# A Helical Minibinder for a Bacterial HAD Family Hydrolase

The target is a bacterial hydrolase of the haloacid dehalogenase (HAD) family, and the sequence used here may represent one domain of the protein.

Target sequence: MLQIEIPGNQTFALAHLVLDYNGTLACDGAIKHGVIEKLHELSQHLQVHVITADTHGSVHQACAEAFITIHVIAKNDQDRQKQEYIRQLGAQNCVAAGNGLNDALMLQEAGLGIVLMQEEGCATKTLMASDLLFGSIDDLLDSLLQPKRLIASLRNG

Starting binder sequence: QLLREERDAILDRLAAVMRNYKRKKAAGAAEGEEGEERHRRFEDQLDMLVAAYMIVMAEIAAQ

Folding the sequences together gives this model.
Amino acid sequence: MLQIEIPGNQTFALAHLVLDYNGTLACDGAIKHGVIEKLHELSQHLQVHVITADTHGSVHQACAEAFITIHVIAKNDQDRQKQEYIRQLGAQNCVAAGNGLNDALMLQEAGLGIVLMQEEGCATKTLMASDLLFGSIDDLLDSLLQPKRLIASLRNG
Amino acid sequence: QLLREERDAILDRLAAVMRNYKRKKAAGAAEGEEGEERHRRFEDQLDMLVAAYMIVMAEIAAQ
């Protein structure tokens, strides 16, 4: 569990890191360099989840690690299925990250919703649904490994 | 290098627009017709910045 106390805001007791794959962990279907190693380090404090509608091998091959839970959803109504997964895990204990329109509901639902603006960009509605923006997955993962960066971004006032 | 500086400037502006939107929403200013108009103006600002970002990223990829 990763506990973050933010002056003038709420205290986060994060138990789950929930990540979309394409546009978040991957560019053009290929997982980004160094990401698995950082997720392994984070898995000492957080349960790591990757959400995908992909039933083929690319996500399962790239994320074939004992510390990663791959949650497969149906291709229809992906936004609601992602949101429901956050609810099942306990929304207040989740940090979620994504970039696409189908991530908006899960980012809004999670206690901490983070949008990534990388090579593939992100949906405007997902930006509006998020609490924080990072320009790279590396910056996001590094901030969770060193929570003082998050505290600075989230303090009220 | 100039393109990467432009990319980073757009990200900074996106973050600033998002912080302003969240601050005004938390202050309760988002209710009623005035709130809906403010929401649409923020969405338009974000759309323009996302489009500008994607143009810069396409140029970086072409290098």

The site on the target combines a helix bearing T124, L127 and M128 with strand residues that include M117 and L133. Their largely hydrophobic surface is bordered by more polar loops, one running from Q118 to C122 and another holding S130 and D131. The binder has 63 residues and faces the site with two helices, so every residue numbered above 100 below belongs to the target.

All structures and outcomes here are computed predictions, with no binding measured. Each mutant is built on the best design so far and compared with it, beginning with the starting sequence.

## Around the target helix and its flanking loops

When D to N at position 47 is introduced, predicted binding declines sharply. D47, on the binder's second helix, hydrogen bonds to target T124 and rests against it. Asparagine has nearly the same shape but no charge, and the mutant cannot be placed reliably on the target. The carboxylate may be the better partner for the threonine hydroxyl.

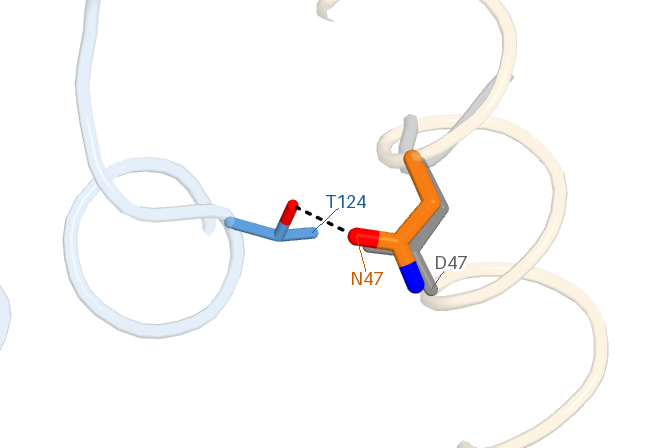
D to N at position 47 beside target T124, with the old side chain in gray, the new one in orange and the target in blue. Each close-up shows one of several predicted models, with close polar atoms joined by dashes; the description keeps to bonds found in a majority of the models.

If E to F at position 43 were made, binding would probably be severely compromised. E43 lies one turn from D47 and packs against target M128. An aromatic ring is often a good neighbor for methionine, yet no dependable complex emerges with one here.

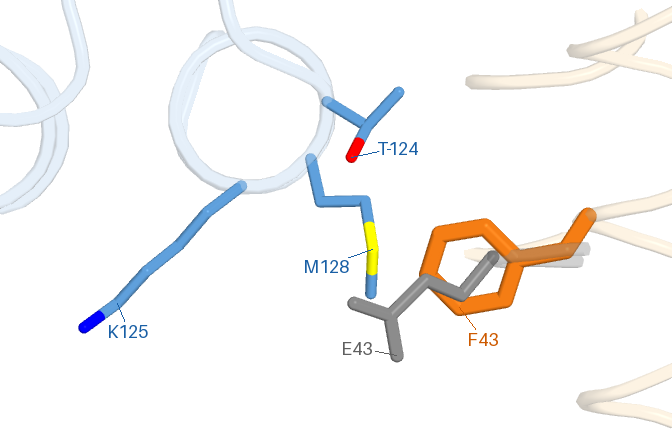
E to F at position 43, with target T124, K125 and M128.

With E to Y at position 43, the binder likely ranks far below the best design so far. Tyrosine adds a hydroxyl to the ring, but the binding geometry is again uncertain. A polar tip apparently cannot make a rigid ring stand in for the flexible glutamate beside M128.

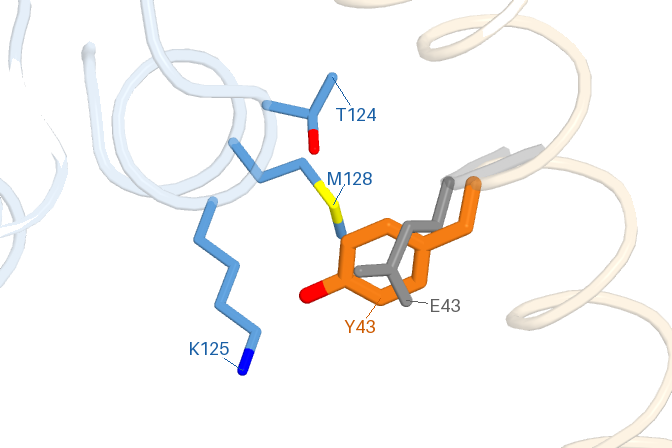
E to Y at position 43, with target T124, K125 and M128.

K to L at position 22: a much worse binder in the prediction. From the first helix, K22 hydrogen bonds to the target backbone at M128 and S130. A leucine side chain cannot donate such bonds, which may be why the mutant finds no convincing placement.

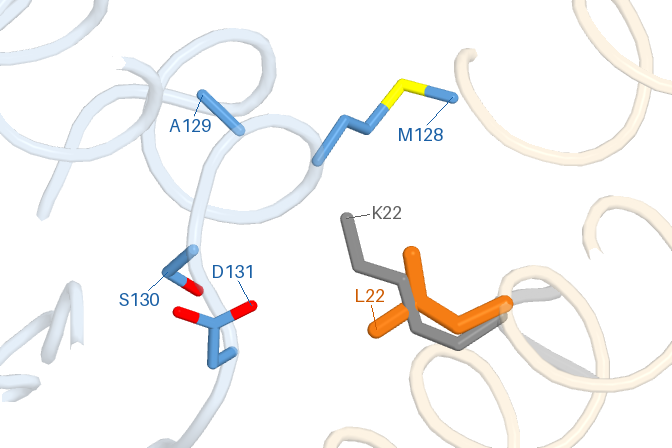
K to L at position 22, laid onto the earlier design's pose, with target M128, A129, S130 and D131.

When D to S at position 47 is introduced, modelled binding declines. Serine keeps the hydrogen bond to T124 but loses the packing against it, while binder L14 gains contact with target L133. A hydrogen bond alone seems to supply only part of what aspartate offers.

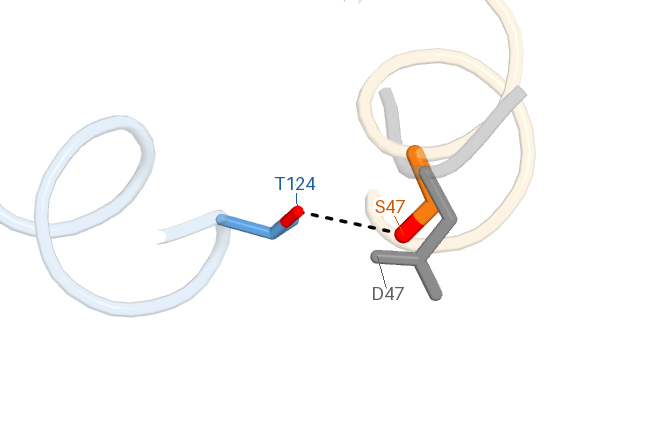
D to S at position 47, with target T124.

If M to A at position 57 were made, binding would probably be weakened. M57, toward the end of the second helix, lies against E119 in the target loop. Alanine makes no lasting contact, presumably because it is too short, and the distant bond from binder K22 to the M128 backbone also disappears.

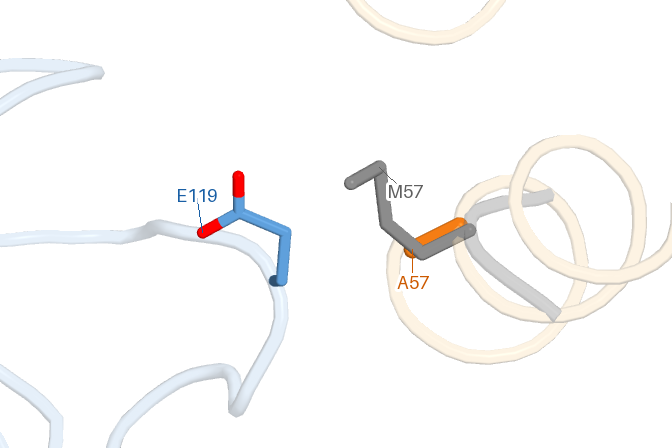
M to A at position 57, with target E119.

With E to T at position 43, the binder likely falls far behind the best design so far. Where glutamate leaned on M128, threonine leaves no trustworthy interface to inspect. It is shorter, uncharged and less comfortable in a helix, and any of these could matter.

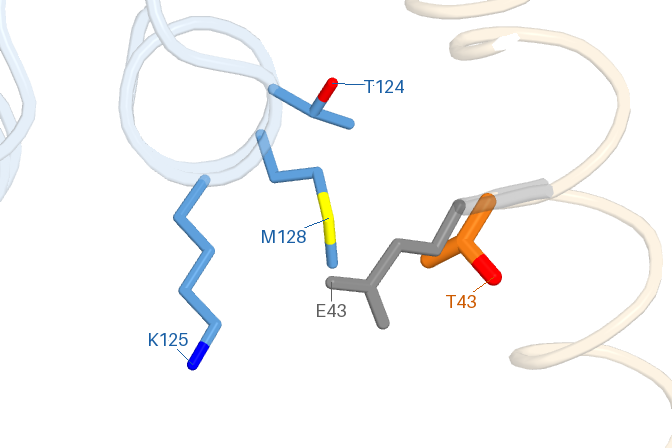
E to T at position 43, with target T124, K125 and M128.

## The hydrophobic patch and its edges

L to I at position 14: a much better binder in the prediction. L14, on the first helix, only grazes target M117, L127 and L133, whereas isoleucine packs against all three. The two side chains are the same size, but isoleucine branches closer to the backbone, which appears to fit this patch better. Binder K22 also shifts, trading its backbone bond at M128 for one at D131 and settling against that residue. This mutant becomes the best design so far, and I14 is carried forward.

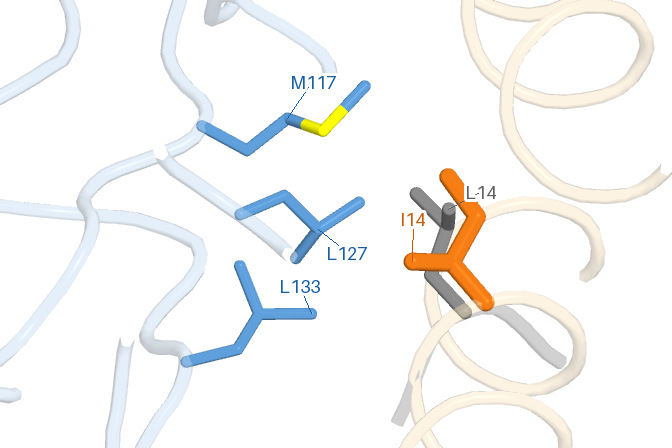
L to I at position 14, with target M117, L127 and L133.

When V to R at position 50 is introduced, predicted binding holds about steady. V50, on the second helix, touches target M117. Arginine keeps that contact, reaches C122 and L127, and hydrogen bonds to T124. Elsewhere, binder L11 gains L133 and G135, M18 trades M128 for S130, and K22 loses its hold on D131. The gains and losses seem to cancel, and valine stays.

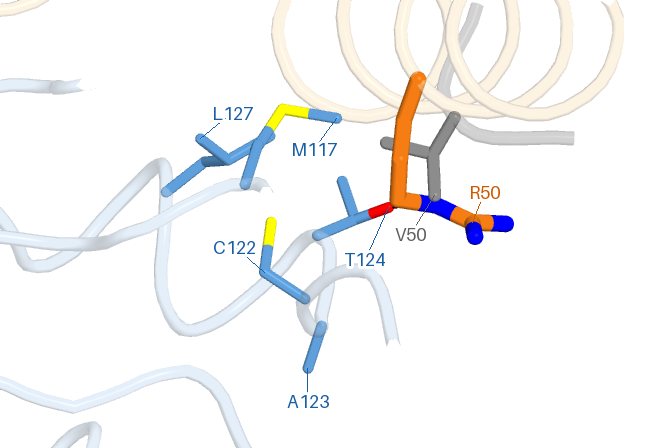
V to R at position 50, with target M117, C122, T124 and L127.

If F to M at position 42 and E to N at position 43 were made together, binding would probably suffer greatly. Both sit on the second helix near target M128, which F42 only brushes and E43 packs against. The double mutant has no reliable docked arrangement. Earlier results make the loss of E43 a plausible cause, but the two effects cannot be separated.

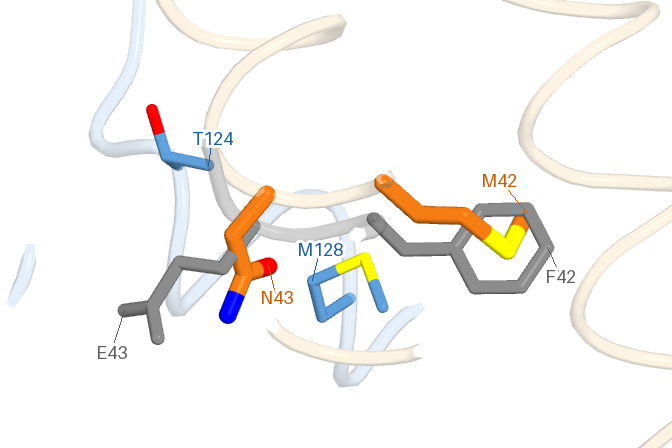
F to M at position 42 and E to N at position 43, with target T124 and M128.

With M to I at position 18, the binder likely ranks far below the best design so far. M18 extends from the first helix onto target L127 and M128, and with isoleucine the complex becomes uncertain. Both residues are hydrophobic, so methionine's reach and flexibility may be what counts. The branched shape that suits position 14 does not transfer to the next helical turn.

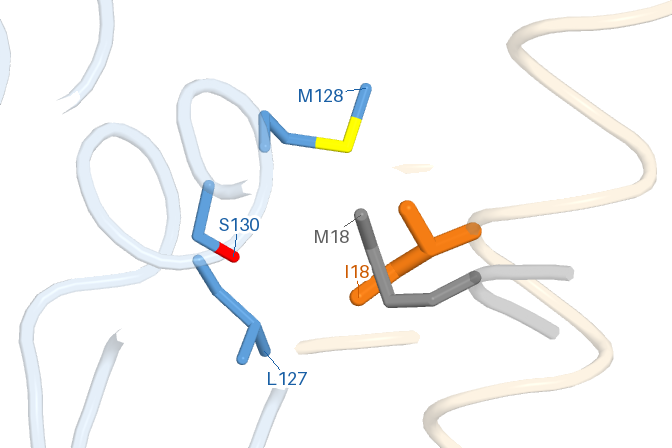
M to I at position 18, with target L127, M128 and S130.

L to Y at position 11 with K to F at position 22: a far weaker binder, as modelled. On the first helix, L11 contacts target M117, while K22 bonds to the backbone of S130 and D131. The mutant settles into no clear pose. Tyrosine may crowd the patch and phenylalanine cannot replace lysine's bonds, but neither swap is tested alone.

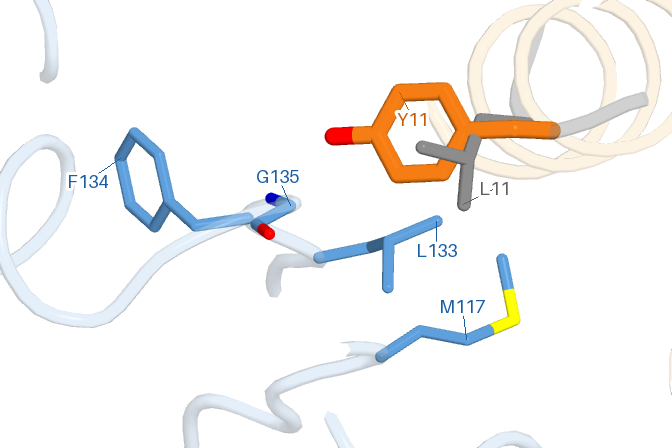
L to Y at position 11, with target M117, L133, F134 and G135.

When E to D at position 43 is introduced, computed binding drops steeply. Aspartate keeps the charge and is just one methylene shorter, yet the binder can no longer be positioned with confidence. Charge alone is therefore insufficient, and glutamate's length may be needed to lie along M128.

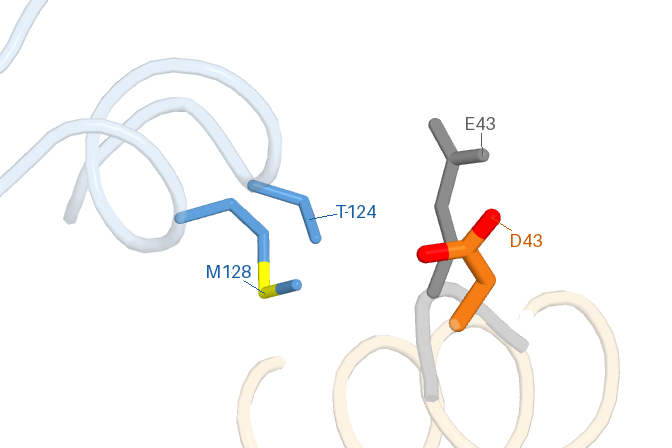
E to D at position 43, with target T124 and M128.

If V to K at position 50 were made, binding would probably be compromised. Lysine retains valine's contact with M117 and adds hydrogen bonds to T124 and the C122 backbone, while binder L11 and M18 both gain L133. As with arginine, however, M18 leaves M128 and K22 leaves D131. A long side chain here may shift the binder enough to cost contacts elsewhere, though the contacts do not clearly explain why lysine fares worse than arginine.

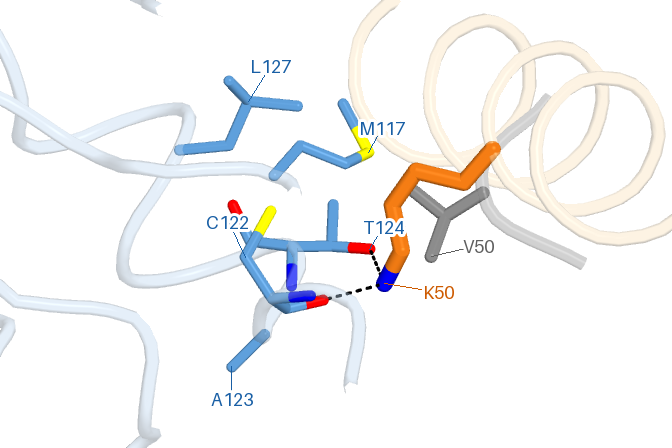
V to K at position 50, with target M117, C122, T124 and L127.

With L to I at position 46, the binder likely ranks far beneath the best design so far. L46 reaches from the second helix to target L127 and M128, and its isomer yields no credible complex. This is the same swap as at position 14 with the opposite result, suggesting that the best place for a branch depends on the local surface.

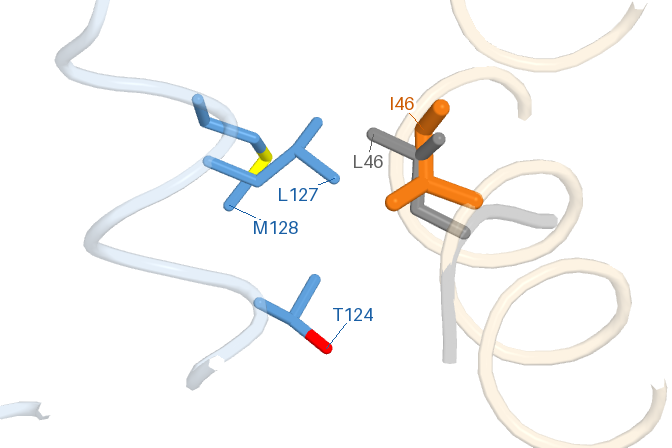
L to I at position 46, with target T124, L127 and M128.

M to F at position 18 with E to D at position 43: a much poorer predicted binder. Both original residues touch target M128, M18 also touches L127, and the mutant's placement is unresolved. Aspartate at 43 causes a large decline by itself, so this pair says little about phenylalanine at 18.

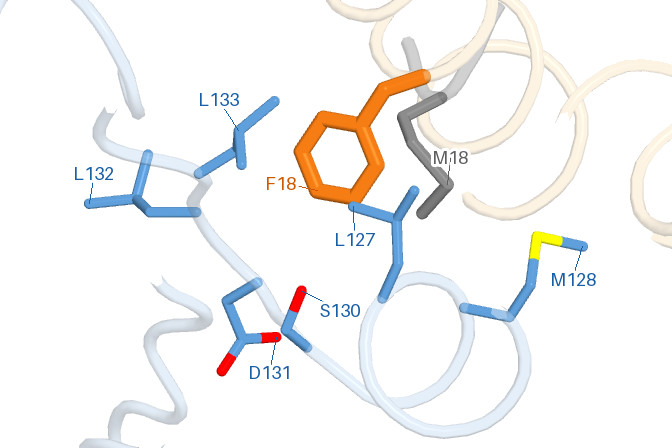
M to F at position 18, with target L127, M128 and S130 through L133.

## Polar contacts and the binder's outer surface

When D to T at position 47 is introduced, expected binding declines. Like serine, threonine preserves the hydrogen bond to T124 without packing against it. All three neutral replacements trail aspartate, consistent with a role for its charge, although the contacts leave open why asparagine fares worst.

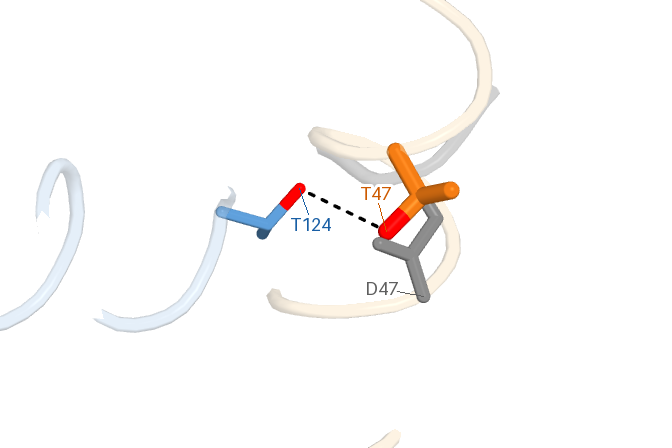
D to T at position 47, with target T124.

If M to E at position 18 and K to R at position 22 were made together, binding would probably be badly impaired. Glutamate puts a charge where methionine met the hydrophobic L127 and M128. Arginine stays positive but brings a broader head group to the backbone of S130 and D131. No well-defined complex results, and either swap or both could be responsible.

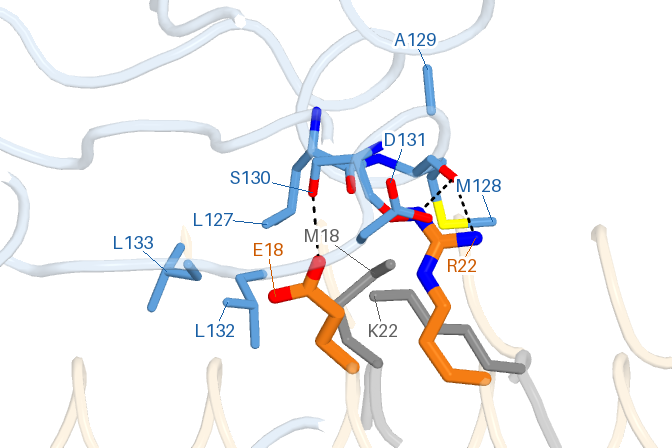
M to E at position 18 and K to R at position 22, with target L127 through L133.

With Q to S at position 1 and K to A at position 24, the binder likely ranks above the best design so far. Position 1 is in the loop at the binder's N terminus and position 24 is in the first helix. Neither keeps a steady contact with the target before or after, so contacts do not explain the gain. Serine can cap a helix and alanine favors helical structure, which might steady the binder, but neither swap can be credited alone. Both are carried forward.

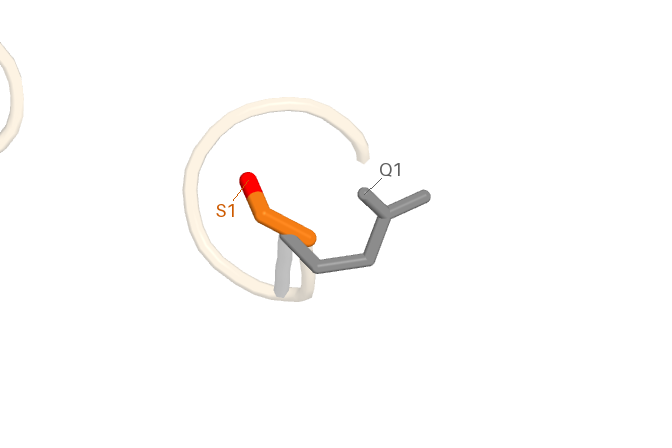
Q to S at position 1, with no target residue near enough to be drawn.

## The interface as a whole

The best design overall carries S1, I14 and A24, and is predicted to bind far better than the start, with a confidently modelled interface.

Final binder sequence: SLLREERDAILDRIAAVMRNYKRAKAAGAAEGEEGEERHRRFEDQLDMLVAAYMIVMAEIAAQ

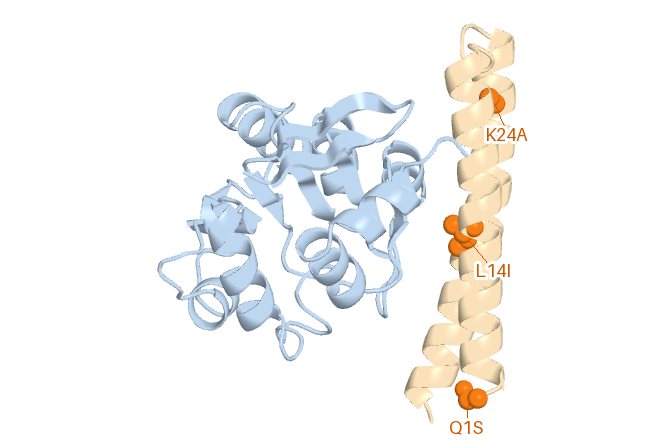
The whole final complex, with the target in pale blue, the binder in pale orange and the side chains that differ from the start as orange spheres.

On the binder's first helix, the predictions favor closely fitted hydrophobic side chains: isoleucine at 14 against target M117, L127 and L133, and methionine at 18 against L127 and M128. They also favor lysine at 22, which bonds to the target backbone at D131. On the second helix, they favor glutamate at 43 alongside M128, leucine at 46 on L127 and M128, aspartate at 47 on T124, and a side chain as long as methionine at 57 to reach E119. A compact valine suffices at 50 to cover M117.

Other binder residues complete the interface, although their preferences are not isolated here. L11 meets target M117, Y21 and H39 flank M128, Y53 packs against M117 and Q118 and bonds to their backbone, and M54 covers E120 and G121.

The predictions argue against shortening E43 or making it aromatic, neutralizing D47, making K22 hydrophobic, trimming M57, and placing isoleucine at 18 or 46. Long cationic residues at 50 add contacts without a predicted benefit. Against this target, the computed preference is for a particular length and branching at each position, so even a conservative swap needs to be judged in its own surroundings.